Researcher: The target is a glutaredoxin from an unclassified Caudoviricetes virus, possibly just one domain of the protein: MIKTFYTVYTTSAFECPYCKIALDLLRVYGVDFIVKDINIDAGAREEFLAAGHTKVPQCYREDVLIGGSDKLKEHLRMTLVGAQNEAEIERKTKF

The starting binder is a nanobody, numbered sequentially along its chain: QVQLVESGGGPVEAGGSLRLSCAASGRTSGIFLLAWFRQAPGKEREFLSVLNLSSGSTSIADSVKGRFTMSRDPAKITVYLQMNGLKPEDTAVYYCAAERRSEDDDDDEVEIVKDWGQGTQVTVSS

A model of the two together, with the target as the first chain:
């Protein structure tokens, strides 16, 4: 079974509204994801810097960079449009 | 403008210890992290540690975990790097960096801007 999996590089060092938007999007779409906080996780920070990033959030699907919150939103809409509608209806009508 | 001044470098014998300091001055509002990096001759700049100025929490790179620790002076914007068990491969210029949030937000990302110090040389002899 192939499992699609997302990673979001975020920071807890300051309030990051686009980081919050990205995480909320992933929750609404109900996909599997992990959060890598570059403020408290040295390994995540090393990965972030090695990839040449200077901005948060940075969203990935598997090993493929999507980008920030608007890029993630567009990606989820284009990739999971049917699943989005069905998942949201299911969650809202699930008891 | 932010100014970062590193100090405490110098020659040291293998197995020895050094404590580096980094003092931030100037326009320090908006700095949320101070970090240590190093650059050995012919190599890329390597992340070592980071300290959040609000919470005091730290993170240390795996390569130096157990030997290096980062701390701060609670009264001022000064951080320290305690380096123990030094090895010849620790020879490098050690840089302090200040990280702040850019005031120019993108549509979907926040830029983190780094300001760098001039560096302090650490030389570990066998």
């Amino acid at each position: 079974m192939i499992k699609t999996f997302y990673t979001v590089y975020t920071t807890s060092a300051f309030e990051c509204p686009y980081c919050k938007i990205a995480l909320d999007l992933l929750r609404v779409y109900g996909v599997d994801f992990i959060v890598k906080d570059i403020n408290i996780d040295a390994g995540a920070r090393e990965e972030f810097l090695a990839a040449g990033h200077t901005k948060v959030p940075q969203c990935y699907r598997e090993d493929v960079l999507i980008g920030g919150s608007d890029k993630l939103k567009e990606h989820l809409r284009m990739t999971l449009v049917g699943a989005q509608n069905e998942a949201e209806i299911e969650r809202k009508t699930k008891f | 403008q932010v100014q970062l001044v590193e100090s405490g470098g110098g020659p040291v014998e293998a197995g020895g210890s050094l404590r580096l300091s980094c003092a931030a001055s100037g326009r320090t509002s908006g700095i949320f992290l101070l970090a240590w990096f190093r650059q050995a001759p012919g190599k890329e700049r390597e992340f070592l540690s980071v300290l959040n100025l609000s919470s005091g929490s730290t993170s240390i790179a795996d390569s130096v975990k157990g030997r290096f620790t980062m701390s701060r002076d609670p009264a001022k914007i000064t951080v320290y790097l305690q380096m123990n068990g030094l090895k010849p491969e620790d020879t490098a210029v050690y840089y302090c960096a200040a990280e702040r949030r850019s005031e120019d937000d993108d549509d979907d990302e926040v830029e983190i801007v780094k300001d760098w110090g001039q560096g302090t040389q650490v030389t570990v002899s066998s």

How does it sit?

Modeller: Every structure and outcome here is computed, so even a plausible effect on binding is unmeasured. The binder's CDR3 runs along the target, with D108, V110 and I112 making backbone hydrogen bonds to target S69, V56 and T54, respectively. Binder F32, R101, V110 and I112 gather around target F14, while binder E99 and D106 form salt bridges with target R45 and K55. In the framework, F37 and F47 lie against the target helix that carries L49. This design is our first baseline.

Researcher: What happens with D108L/E109F, both in CDR3?

Modeller: The pair is predicted to weaken binding greatly. In the baseline, D108 hydrogen-bonds to the target backbone from S69 to K71, and E109 to target Q58. Hydrophobic side chains cannot supply such bonds, which may explain the loss, but the variant has no reliable placement to inspect.

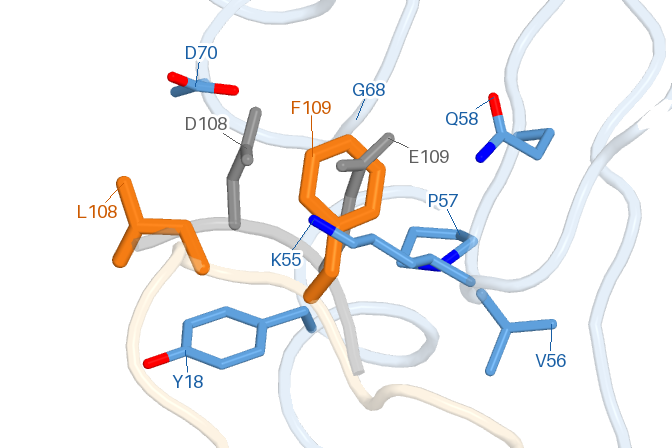
D108L/E109F near target Q58, G68 and D70, with old side chains gray, new ones orange and target residues blue. Here and below, any dashes link polar atoms that lie close in one sampled model; a bond that most other predictions lack is treated as absent in the text.

Researcher: And E109D/K114G?

Modeller: It is a much poorer predicted binder, and its position on the target is uncertain. Aspartate keeps the charge of E109 but has less reach toward target Q58. Glycine removes a positive charge near target R45, which sounds helpful, but also makes the CDR3 backbone more flexible. Either substitution could be responsible.

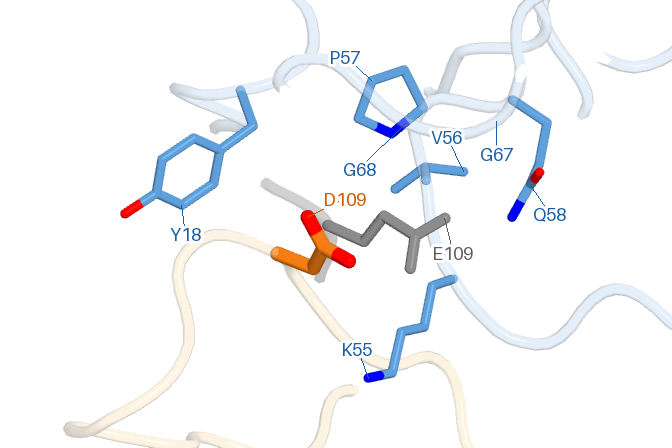
E109D beside target K55, Q58 and G68.

Researcher: How does D105M/D108Q fare?

Modeller: The calculation disfavors it. Binder position 105 only grazes target Y18 with either side chain. Q108 now rests on Y18, giving up the packing and hydrogen bonds that D108 had around target G68 to K71. Binder E109 comes close to the like-charged target D70, and the V110 and I112 contacts with target Y18 and V56 disappear. I infer that the short aspartate helps seat this loop.

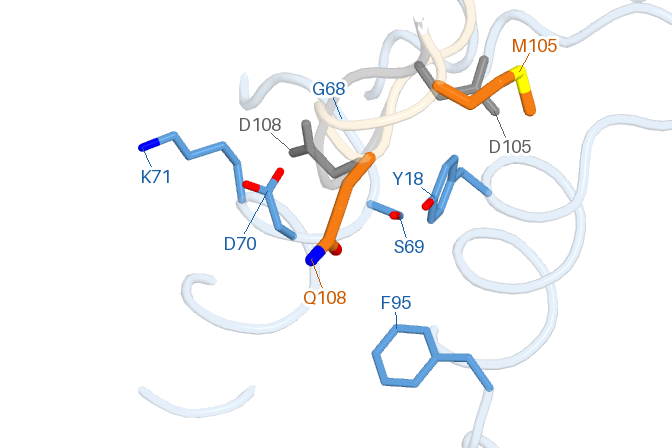
D105M/D108Q with target Y18, S69, D70 and K71.

Researcher: What about F32L in CDR1 together with S59Y in CDR2?

Modeller: That design is predicted to bind far worse. F32 packs against target A13 and F14, whereas S59 just brushes target N39 to A42. Leucine stays hydrophobic, and tyrosine adds bulk that might crowd the target. No dependable complex emerges, so the cause stays open.

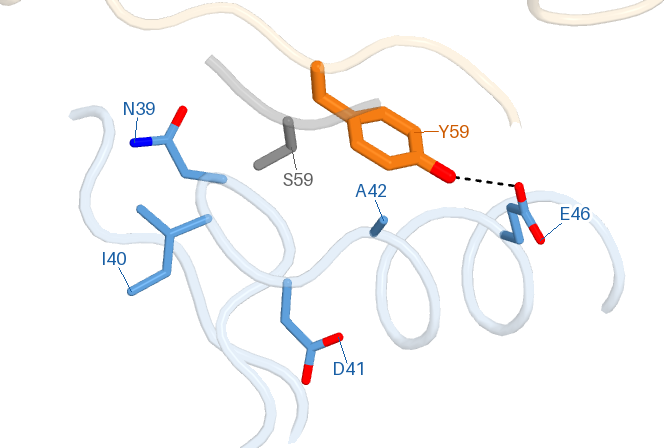
S59Y next to target N39, I40, D41 and A42.

Researcher: Both substitutions in D107E/E109D preserve charge. What is the result?

Modeller: They are heavily disfavored by the calculation, which settles on no clear arrangement. D107 has only glancing contact with target Y18 and D70, while E109 lies against target K55 and G68 and reaches Q58. The shared E109D makes it a suspect in both poor results, though neither trial isolates it. Preserving charge is evidently not enough.

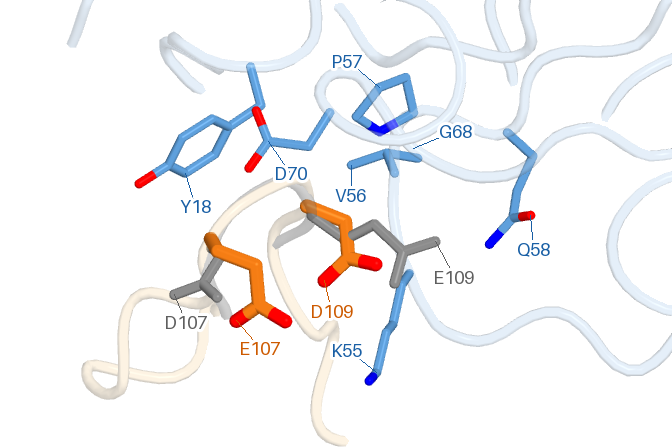
D107E/E109D near target Y18, K55, Q58 and D70.

Researcher: What does F32W/V110L do?

Modeller: It is predicted to weaken binding. W32 covers target A13 and F14 as phenylalanine does. L110 retains valine's contacts with target F14, Y18 and V56 and adds C16, and binder I112 reaches target F48. These contacts don't explain the decline, and extra contact alone does not guarantee a better fit.

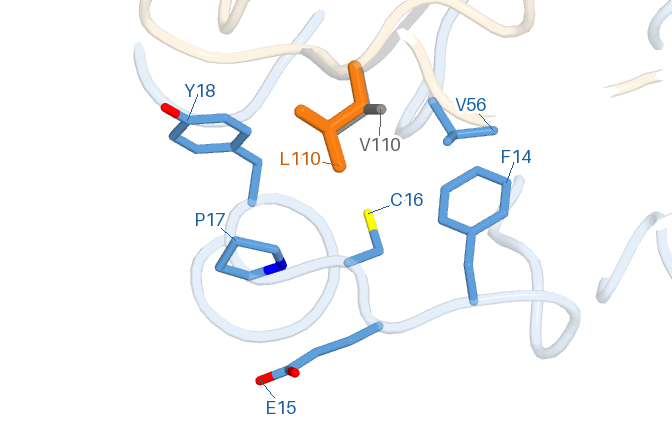
V110L among target F14, C16, Y18 and V56.

Researcher: And L33I/E109S?

Modeller: Predicted binding is about unchanged, so the baseline stays. In CDR1, I33 sits on target A13 just as leucine does. S109 still touches target K55 but loses G68 and the hydrogen bond to Q58, and binder D108 loses its bond to the target D70 backbone. So neither the charge at 109 nor the Q58 bond seems essential here, and lost reach alone cannot account for the E109D results.

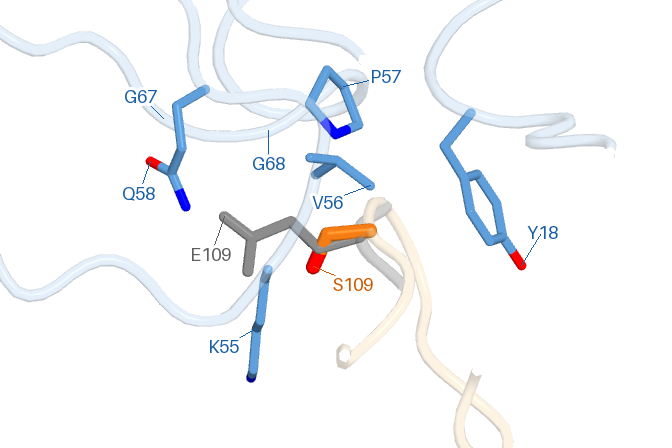
E109S with target K55, Q58 and G68.

Researcher: How about N52L in CDR2 with D107L in CDR3?

Modeller: This is a poorer predicted binder. N52 hydrogen-bonds to target N39, which leucine hardly contacts. L107 gains a hydrogen bond to target Y18, but through its backbone. Placing hydrophobic groups at polar, probably exposed sites may be costly, although I cannot apportion the loss.

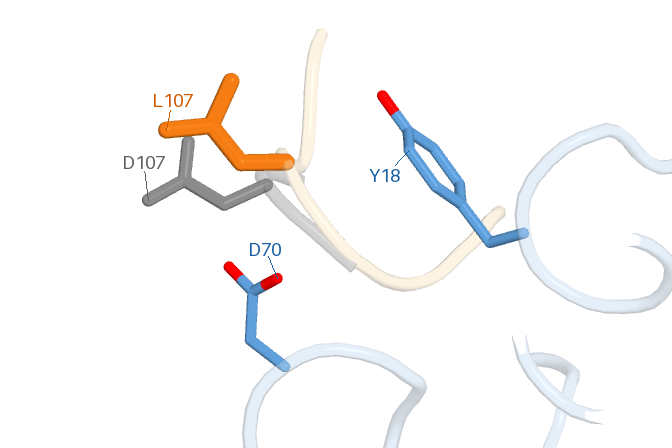
D107L beside target Y18 and D70.

Researcher: What comes of N52S/V110I?

Modeller: The calculation rates it roughly level with the baseline, and it is not carried forward. S52 also loses the bond to target N39, so that loss by itself need not be damaging. I110 keeps the backbone bond to target V56 and extends valine's packing on F14 and Y18 to C16 and P17. A gain and a loss may cancel, or both substitutions may be neutral.

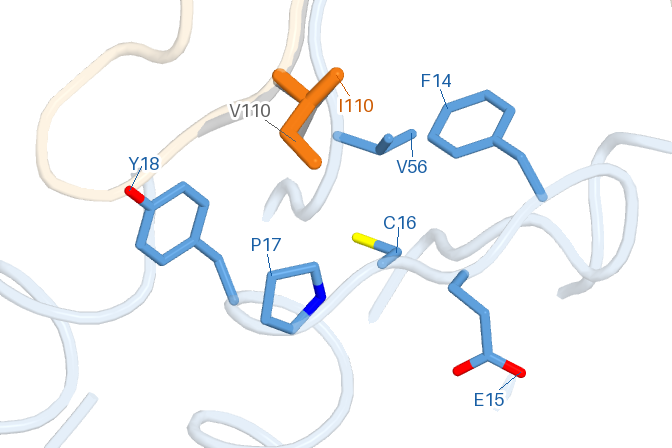
V110I against target F14, C16, P17 and Y18.

Researcher: What is the effect of E99L alone, in CDR3?

Modeller: Binding is predicted to weaken sharply, and the model cannot place the binder with confidence. E99 forms the salt bridge to target R45, which also lies against binder F47 and V50 and near K114. Leucine probably leaves that partly covered positive charge without a partner. Here the effect belongs to a single substitution.

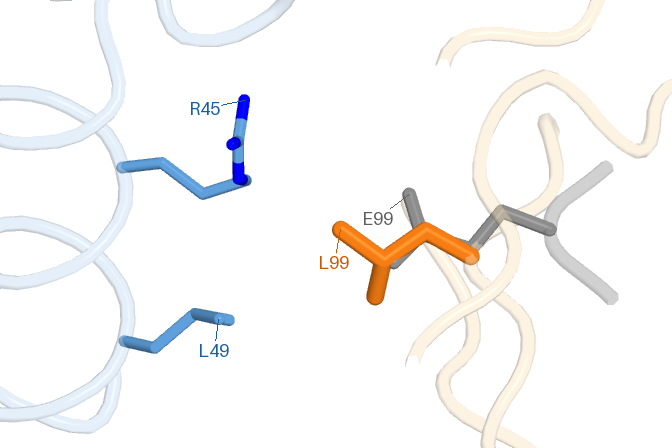
E99L near target R45 and L49.

Researcher: And E111V/I112K, further along CDR3?

Modeller: The design is predicted to bind much worse, with no trustworthy structure. E111 lies along target K55, and I112 packs on target F14 and V56. The pair removes an acid beside a lysine and puts a positive charge at a hydrophobic contact, and either is a plausible cause.

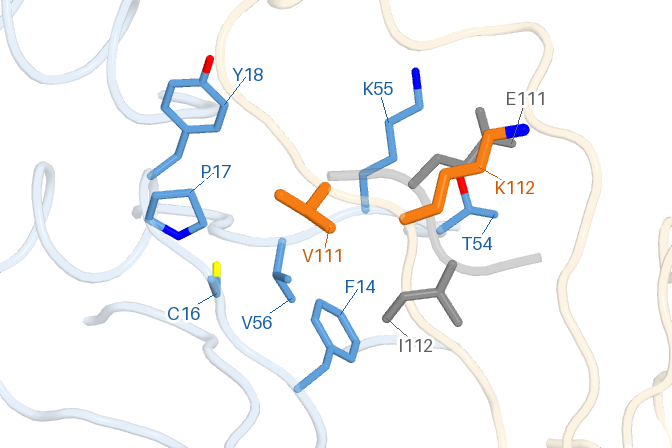
E111V/I112K with target F14, T54, K55 and V56.

Researcher: How does V50Y/I112T compare?

Modeller: The calculation strongly disfavors it and leaves the docking unresolved. V50 in CDR2 rests against target R45, where a tyrosine ring may not fit. Threonine at 112 is branched like isoleucine, but offers less hydrophobic surface to target F14 and V56. Both trials at 112 are consistent with a need for a nonpolar side chain, though each includes another substitution.

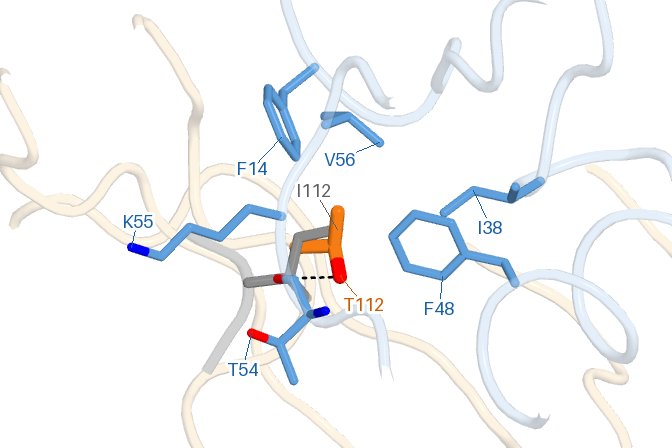
I112T near target F14, T54 and V56.

Researcher: What about E109R/V110G?

Modeller: It is a far poorer predicted binder, without a convincing fit to the target. Arginine would bring positive charge beside target K55. Glycine removes the side chain that packs on target F14 and Y18, and may loosen the backbone that pairs with V56. Both explanations are inferences from the baseline structure.

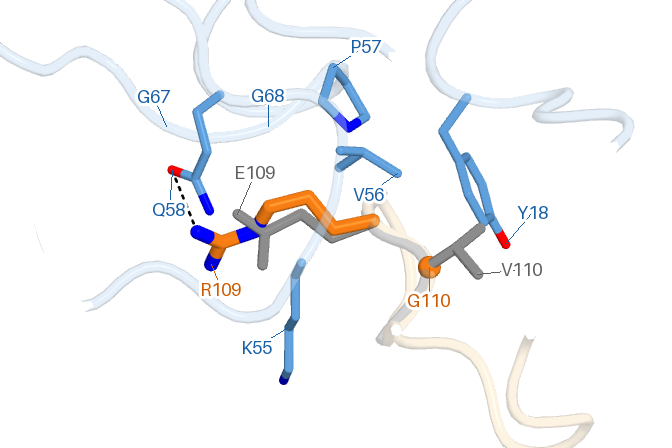
E109R/V110G beside target Y18, K55, V56 and Q58.

Researcher: What does F32I do on its own?

Modeller: It is predicted to strengthen binding, and becomes the baseline. I32 packs on target A13 and F14, the same partners as F32, so the contacts give no clear reason for the gain. An aromatic ring is apparently not required there.

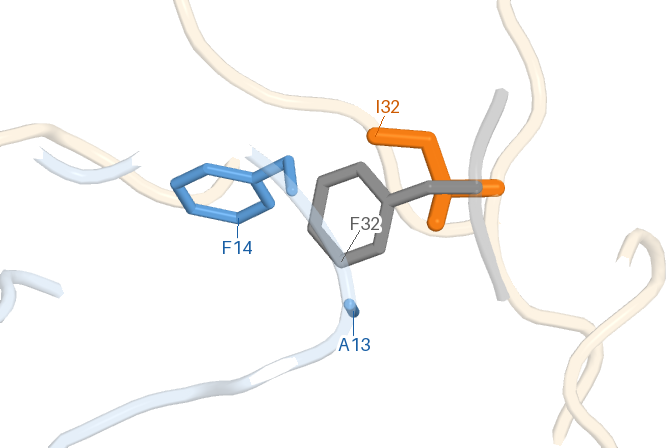
F32I against target A13 and F14.

Researcher: On that baseline, how does N52F/S59I fare?

Modeller: It is predicted to bind far worse, and no credible placement is found. In this baseline, N52 only skims target A13 and N39, while S59 hydrogen-bonds to the backbone of target I40. Isoleucine has no hydroxyl for that bond, and both new side chains are bulkier. As with the S59Y pair, crowding is possible but unproven.

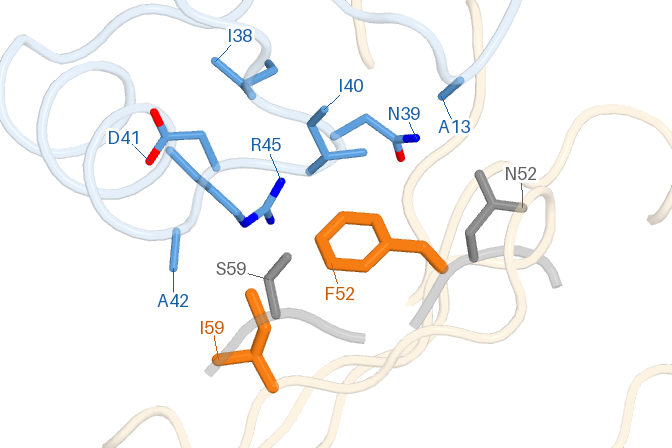
N52F/S59I near target A13, N39, I40 and A42.

Researcher: And S57Y in CDR2 with V110I?

Modeller: The calculation favors this pair, and both substitutions join I32 in the baseline. S57 has no consistent target contact, whereas Y57 packs on target I40 and hydrogen-bonds to its backbone, as binder S59 loses its own bond there. I110 adds target C16 to valine's contacts, and binder E109 gains a bond to the target G68 backbone. Tyrosine's reach looks useful, but the earlier, level V110I trial also changed N52, so neither substitution gets sole credit.

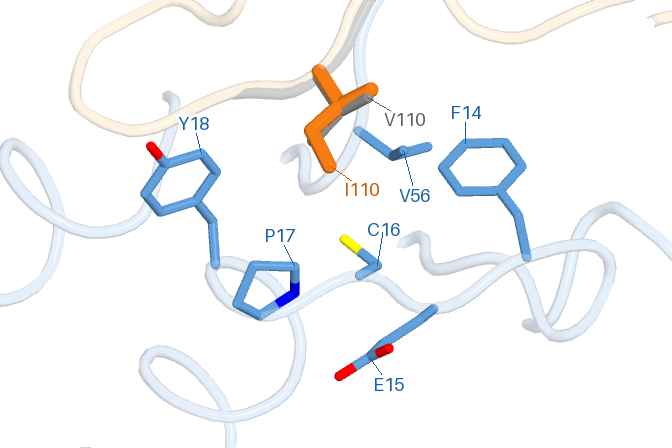
V110I with target F14, C16, Y18 and V56.

Researcher: What happens with I32F/L33N in CDR1?

Modeller: It is a better predicted binder and becomes the baseline. The restored F32 again packs on target A13 and F14. Position 33 trades leucine's packing on A13 for an asparagine hydrogen bond to target N39. Elsewhere, binder S59 bonds to the target A42 backbone and I110 reaches target P17, while E111 loses a bond to target T54. Since isoleucine outperformed phenylalanine earlier, N33 is the likelier contributor, but the background has changed and it is not tested alone.

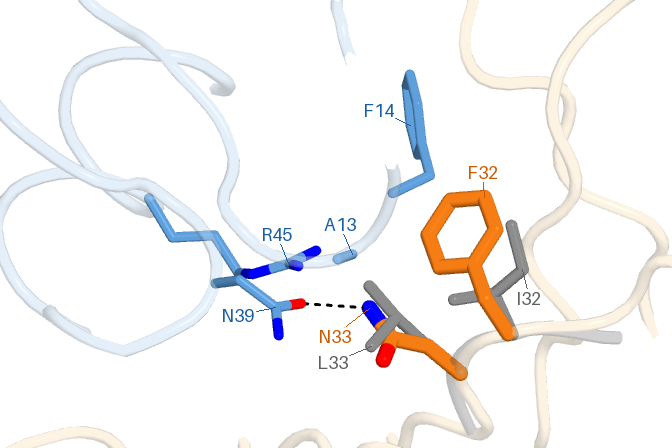
I32F/L33N near target A13, F14 and N39.

Researcher: Which design is best overall?

Modeller: That last one, which differs from the start by L33N/S57Y/V110I. It is predicted to bind far better than the starting design, with a confidently modelled interface. Its sequence is: QVQLVESGGGPVEAGGSLRLSCAASGRTSGIFNLAWFRQAPGKEREFLSVLNLSSGYTSIADSVKGRFTMSRDPAKITVYLQMNGLKPEDTAVYYCAAERRSEDDDDDEIEIVKDWGQGTQVTVSS

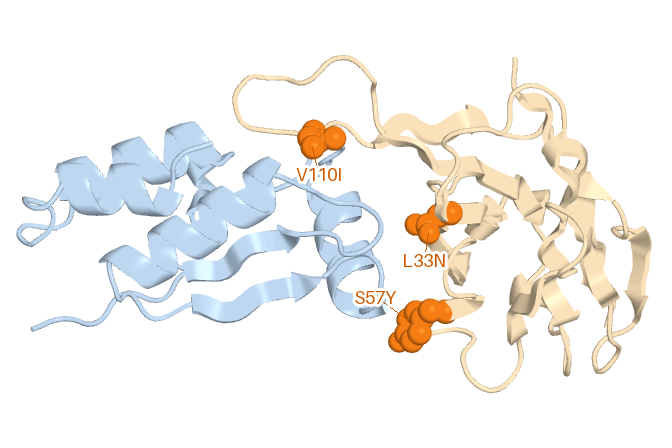
The whole final complex, with the target pale blue, the binder pale orange and the side chains that differ from the start as orange spheres.

Researcher: So what does this target want from a binder?

Modeller: The predictions favor an acid at binder position 99 facing target R45, the clearest single lesson. They also favor a CDR3 that pairs with the target backbone, using a short aspartate at 108 by S69 to K71 and branched hydrophobic side chains at 110 and 112 against F14 and V56. Phenylalanine or isoleucine at 32 covers the same F14. Toward target N39 to A42, the preferred combination is asparagine at 33, tyrosine at 57 and a small serine at 59. The framework phenylalanines at 37 and 47 and the salt bridge from binder D106 to target K55 remain in the final design, but are untested.

The predictions argue against leucine at 99. With less certainty, because these come in pairs, they discourage bulky residues at 50, 52 and 59, leucine or glutamine at 108, glycine at 110 and polar side chains at 112. At 109, glutamate or serine appears acceptable, while every design with aspartate, phenylalanine or arginine there is strongly disfavored.